# Editing a minibinder against a Staphylococcus auricularis L7Ae family protein

The target is a ribosomal L7Ae/L30e/S12e/Gadd45 family protein from Staphylococcus auricularis.

Target sequence: MMDTKIQNFLGLAMRARKVKSGESVILTDIKKQRIKLVIVAEDAAENTQKLMRNKCASYRIPIRIYGTRDALGQALGKAEAVNIGLTDQGFATKLMSMIDEYRKE

Starting binder: DENFEERIEEYMESIMDALEVFVEIIEEEEGGGGSFESNEEQIEMLLDIIEDYLEELNEFIYEFAEQ

In silico complex, binder last:
Amino acid sequence: MMDTKIQNFLGLAMRARKVKSGESVILTDIKKQRIKLVIVAEDAAENTQKLMRNKCASYRIPIRIYGTRDALGQALGKAEAVNIGLTDQGFATKLMSMIDEYRKE
Amino acid sequence: DENFEERIEEYMESIMDALEVFVEIIEEEEGGGGSFESNEEQIEMLLDIIEDYLEELNEFIYEFAEQ
């Protein structure tokens, strides 16, 4: 279950036009260094999570496995979202801090 | 100079985008939508982002001026 503060923050990032969603778009923009943070849904298939982890590692992009596809979708005003990319460093840094505080990995 | 102007424009775009959302929330609150707690938290998050970007912008300008 996704924390309400984090869900609201994702909504703000989307309203500010700092969020991309979709595997193809994110993979392309990772190569161009336009993605500052990747979020992959907890209920994404293992091969999807592995693909994103490997790509982010290759391009030194932070990645977090957080939220369900339904919760991520609701934050963005969509039915679901499996792969999300933040394109703004300020939003990305703040979001990582919020996720790390509540998850304590 | 292209690097400097481009970086300034990027900082300004990020700040303006956050300010745009801030204004939208204020207008929504005046219209009687949304809960008080939710809007206050969202405003705080946006101001935090803006403040951080203003600090980074100031540091960038200061470093450029020293070159």

All structures and outcomes here are a structural model's predictions, plausible but never measured.

## 1. S14E, D17F, I49Y

On the binder's first helix, S14 hydrogen-bonded to target D88 and D17 formed a salt bridge with target K18. On the second, I49 packed against target F9, F91 and K94.

This variant was predicted to bind far more weakly than the starting design, which remained the current lead. No reliable pose emerged. Placing an acid beside D88, removing a salt bridge and crowding the aromatic patch could each have contributed.

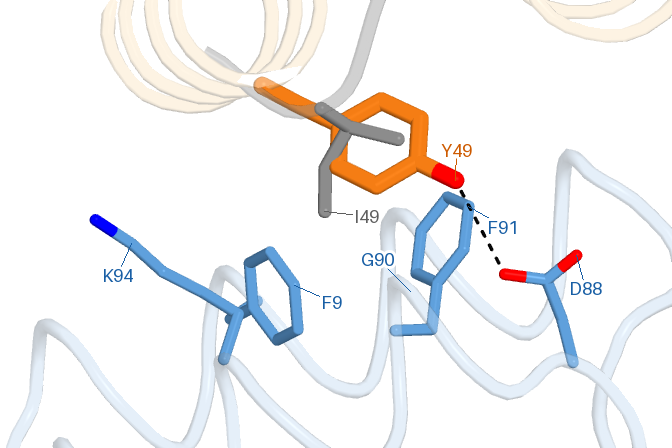
Binder edit I49Y near target F9, F91 and K94, with the old side chain gray, the new one orange and target residues blue. Each close-up shows one of several predicted models, with close polar atoms joined by dashes; the description keeps to bonds found in a majority of the models.

## 2. V21A, E28D, E41P

Binder V21 rested on target R15 and A16, E28 paired with R15, and E41 lay against target K5.

With these edits, predicted recognition deteriorated sharply, so they were dropped. The model could not place the binder with confidence. Two side chains lost reach, and proline tends to disrupt helices, but the effects could not be separated.

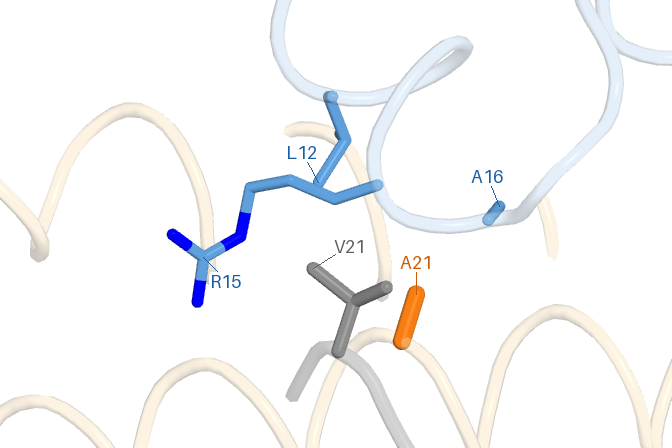
V21A beside target L12, R15 and A16.

## 3. M45Q

M45, on the binder's second helix, packed against target K5, F9 and L12.

The edit left predicted binding about unchanged and was not kept. Q45 touched target F9, K94 and M98, while binder L46 picked up target F91. Glutamine is polar but similar in length, and apparently traded one set of contacts for a comparable one.

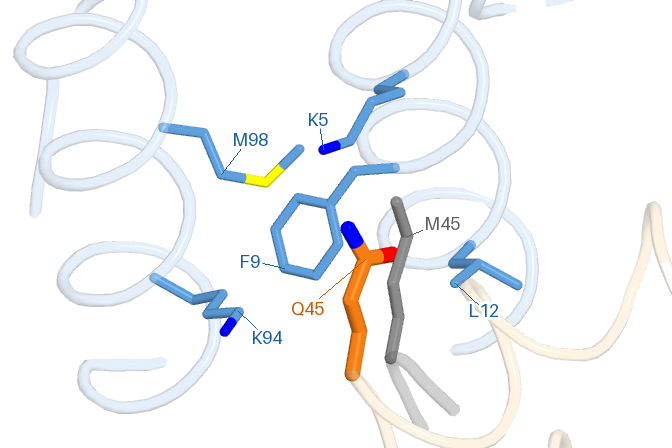
M45Q among target K5, F9, L12, K94 and M98.

## 4. Y53H

Binder Y53 packed against target D88 and G90, hydrogen-bonding to D88 and the G90 backbone.

This variant was essentially no different from the current lead in predicted binding and was set aside. H53 kept only the D88 bond. Elsewhere, binder E41 gained a salt bridge to target K5 and L46 reached F91, while M45 left L12. Gains and losses may have cancelled.

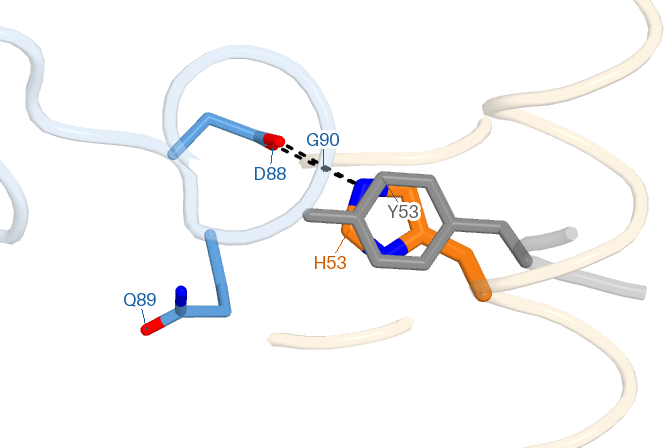
Y53H beside target D88, Q89 and G90.

## 5. A18T, I25V, I49M

Binder A18 had no steady contact, I25 grazed target L12 and R15, and I49 sat against F9, F91 and K94.

Predicted recognition improved, and this variant became the current lead. T18 brushed target F91, V25 stayed peripheral, and M49 packed on F9 and F91. Binder Y53 lost its bond to the G90 backbone. Flexible methionine may have suited the aromatic rings better than branched isoleucine, though the contacts did not clearly explain the gain.

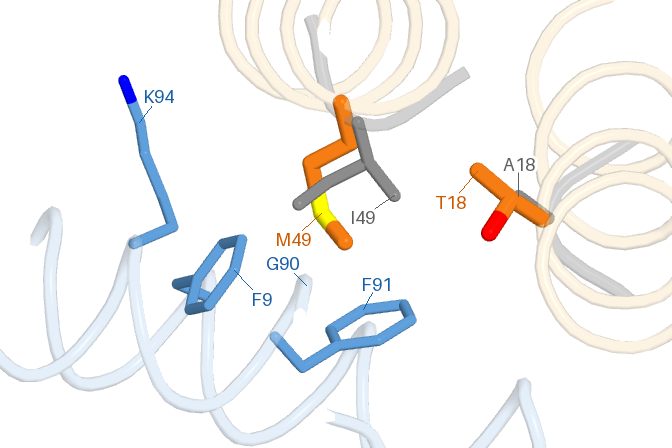
I49M and A18T near target F9, G90, F91 and K94.

## 6. E28D, L46W, Y53F

Binder E28 paired with target R15, L46 packed on L12, and Y53 hydrogen-bonded to D88 while lying against it and G90.

Together the edits greatly weakened predicted binding and were discarded. There was no dependable pose. Aspartate shortened the reach toward R15, tryptophan added bulk beside L12, and phenylalanine removed a hydrogen-bonding hydroxyl. Any of these could have mattered.

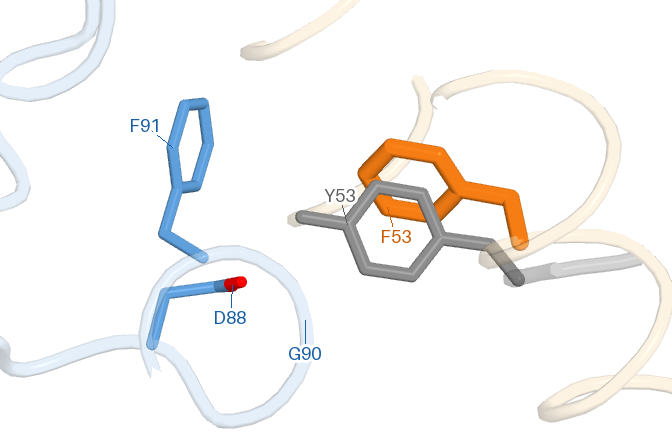
Y53F, superimposed on the earlier design's pose, with target D88, G90 and F91.

## 7. L46F

Binder L46, midway along the second helix, touched target L12.

This variant was a far weaker predicted binder than the current lead, which stood. It had no convincing pose. The likely reason was too little room for a rigid ring against L12, which would also fit the tryptophan result.

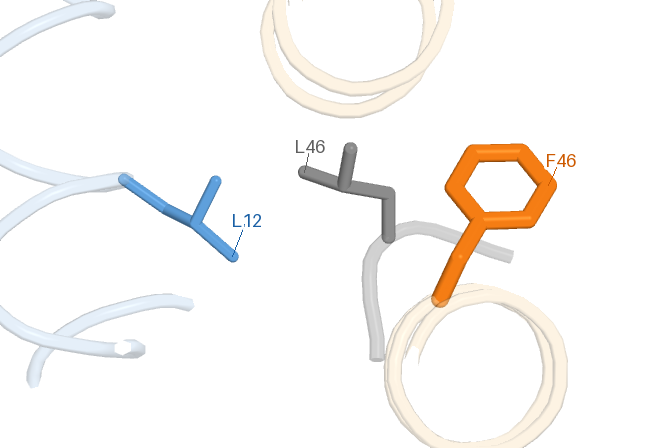
L46F next to target L12.

## 8. S14N, Q42F, M45Y

Binder S14 hydrogen-bonded to target D88, Q42 lay on L12, and M45 on K5 and F9.

Predicted recognition fell steeply, and none of the edits was retained. The model settled on no trustworthy arrangement. New rings on neighboring helical turns may have crowded the target's helix, although S14N could also have disturbed the D88 bond.

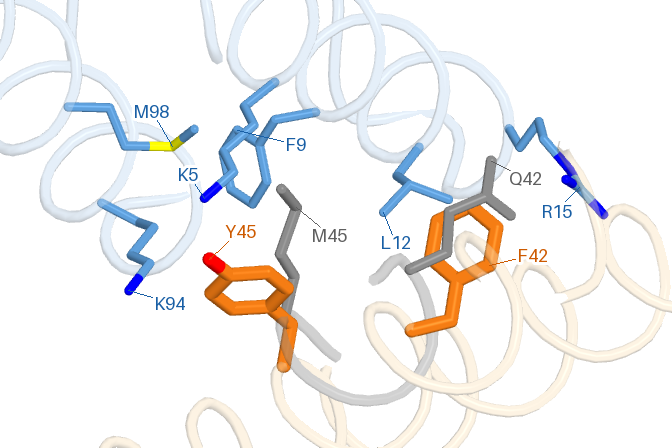
M45Y and Q42F, overlaid on the earlier design's pose, with target K5, F9, L12 and R15.

## 9. D17N, V25I, E28D

Binder D17 formed salt bridges with target loop residues R17 and K18. V25 grazed target L12 and R15, and E28 paired with R15.

These edits severely weakened predicted binding and were rejected. The pose was again uncertain. V25I merely restored the starting residue, so suspicion fell on neutralizing D17 or shortening E28, both of which faced positive charges.

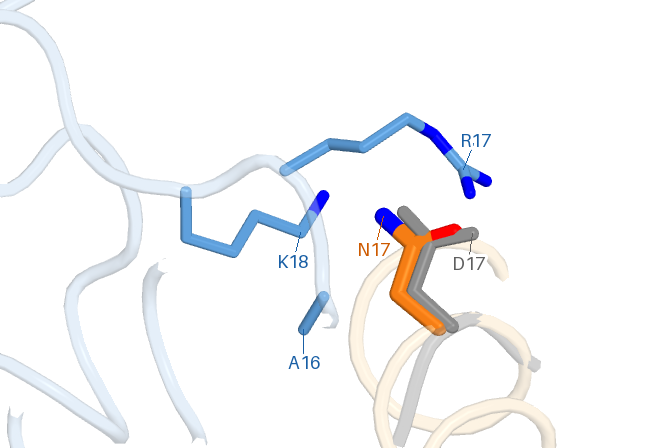
D17N, placed on the earlier design's pose, beside target A16, R17 and K18.

## 10. S38D, L46A, D48E

On the binder's second helix, S38 skimmed target N8, L46 packed on L12, and D48 paired with K94.

This variant was a stronger predicted binder and took over as the current lead. D38 made a backbone hydrogen bond with N8, A46 only grazed L12, and E48 kept the K94 salt bridge. Binder V21 now reached L12, and E41 packed against and hydrogen-bonded to N8. A smaller residue at 46 may have let the helices settle closer, but no edit was tested alone.

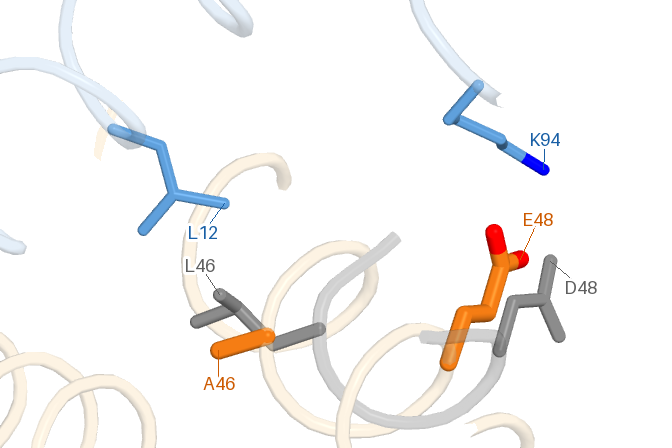
D48E and L46A with target K94 and L12.

## 11. M45Q

In the current lead, binder M45 packed against target K5 and F9.

This time predicted recognition improved, and the edit was carried forward. Q45 hydrogen-bonded to the backbone of K5 and F9 and packed on N8 and F9. Binder A46 settled onto L12, while E41 lost its hydrogen bond to N8. Since the same edit had been neutral in variant 3, the intervening changes probably positioned the amide to reach the backbone.

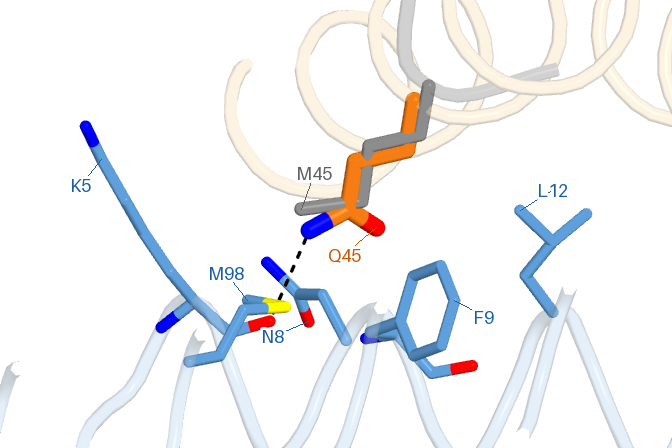
M45Q among target K5, N8, F9 and L12.

## 12. D17I, E41Y, A46F

Binder D17 paired with target R17 and K18, E41 lay against N8, and A46 against L12.

The combination drastically weakened predicted binding and was abandoned. No credible pose was found. Phenylalanine at 46 had already been damaging alone, and losing the D17 salt bridges or enlarging residue 41 may have added to that.

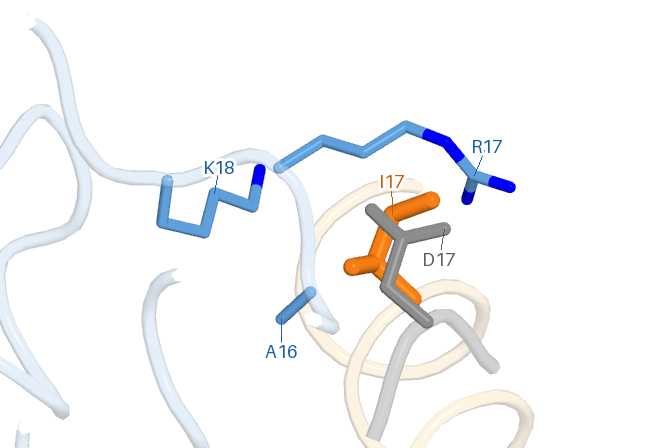
D17I beside target A16, R17 and K18.

## 13. Q45K

Binder Q45 bonded to the backbone of target K5 and F9 and packed on N8 and F9.

The lysine variant was a much weaker predicted binder than the current lead and was not kept. Its placement was unreliable. Unlike methionine or glutamine, lysine presumably forced a positive charge into a partly hydrophobic site near the target's own lysines.

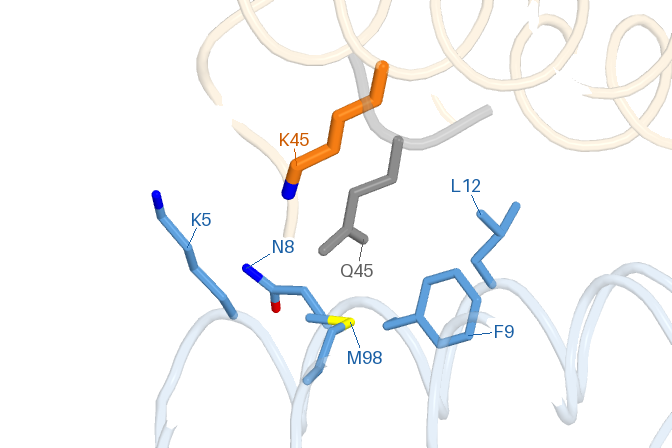
Q45K, superimposed on the earlier design's pose, with target K5, N8, F9 and L12.

## 14. D38Y

Binder D38 by now made only glancing contact with target N8.

Predicted recognition deteriorated, so aspartate stayed. Y38 did pack against N8, so the contacts did not explain the decline. Losing a negative charge against this basic surface was one possibility.

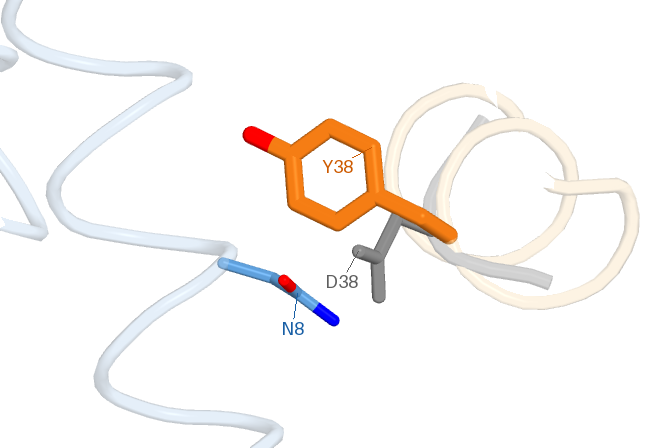
D38Y next to target N8.

## 15. E24A, D38N, E41K

Binder E24 formed a salt bridge with target R15, D38 skimmed N8, and E41 packed against N8.

The edits weakened predicted binding and were dropped. A24 barely reached R15, and N38 and K41 only brushed N8. Binder Q42 lost its bond to the N8 backbone, although D52 gained a salt bridge to target K94. Every edit made the binder less negative, which probably suited the target poorly.

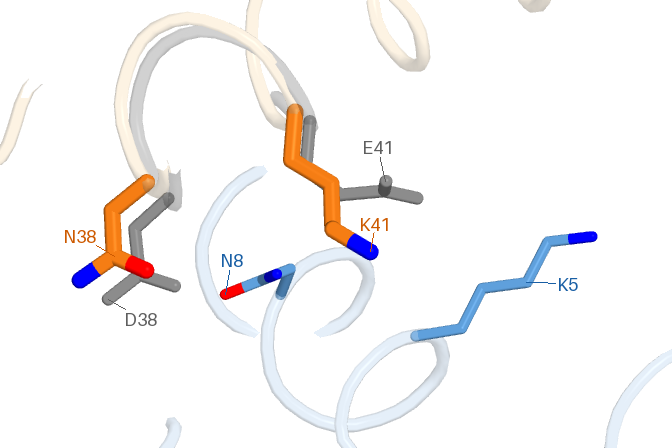
E41K and D38N near target K5 and N8.

## 16. Q42M

Binder Q42 hydrogen-bonded to target R15 and the backbone of N8.

This variant was a stronger predicted binder than the current lead and replaced it. M42 gave up those bonds and packed on target G11 and L12. Glycine leaves a hollow on a helix surface, and a flexible hydrophobic chain plausibly filled it well enough to outweigh the loss.

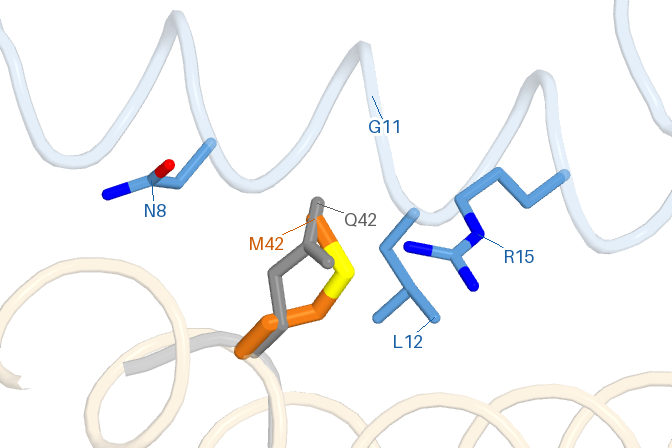
Q42M among target N8, G11, L12 and R15.

## What this target wants

The best design was variant 16, carrying A18T, I25V, S38D, Q42M, Q45 in place of methionine, L46A, D48E and I49M. It had a confidently modelled interface and was predicted to bind far better than the start.

Final binder: DENFEERIEEYMESIMDTLEVFVEVIEEEEGGGGSFEDNEEMIEQALEMIEDYLEELNEFIYEFAEQ

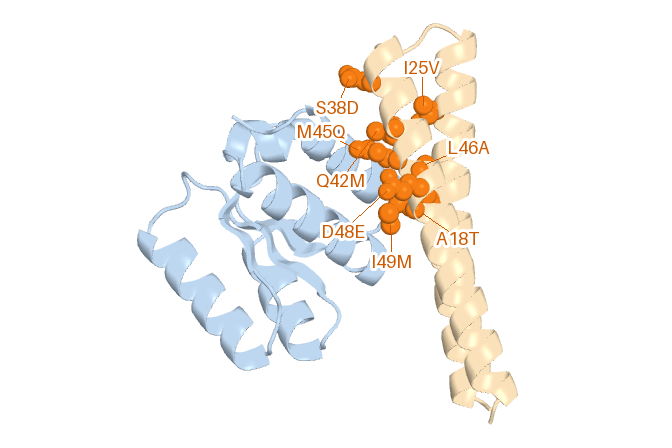
The final complex, with the target pale blue, the binder pale orange and side chains that differ from the start as orange spheres.

The predictions favored a center of small or flexible binder side chains: M42 over target G11 and L12, A46 and V21 against L12, and M49 on F9 and F91. Glutamine at 45 added backbone hydrogen bonds, but only in the later design.

Around that center, they favored acids facing the target's positive charges: binder D17 and E20 toward the R17/K18 loop, E24 and E28 toward R15, and E48 toward K94. Binder D38 and E41 sat near target N8, while S14 and Y53 hydrogen-bonded to D88, with histidine tolerated at 53. Much of this evidence came from grouped edits, and E20 was never varied.

The clearest things to avoid were phenylalanine at 46, lysine at 45 and, less severely, tyrosine at 38. Combinations that added rings to the center, removed acids or shortened E28 were also predicted to bind worse.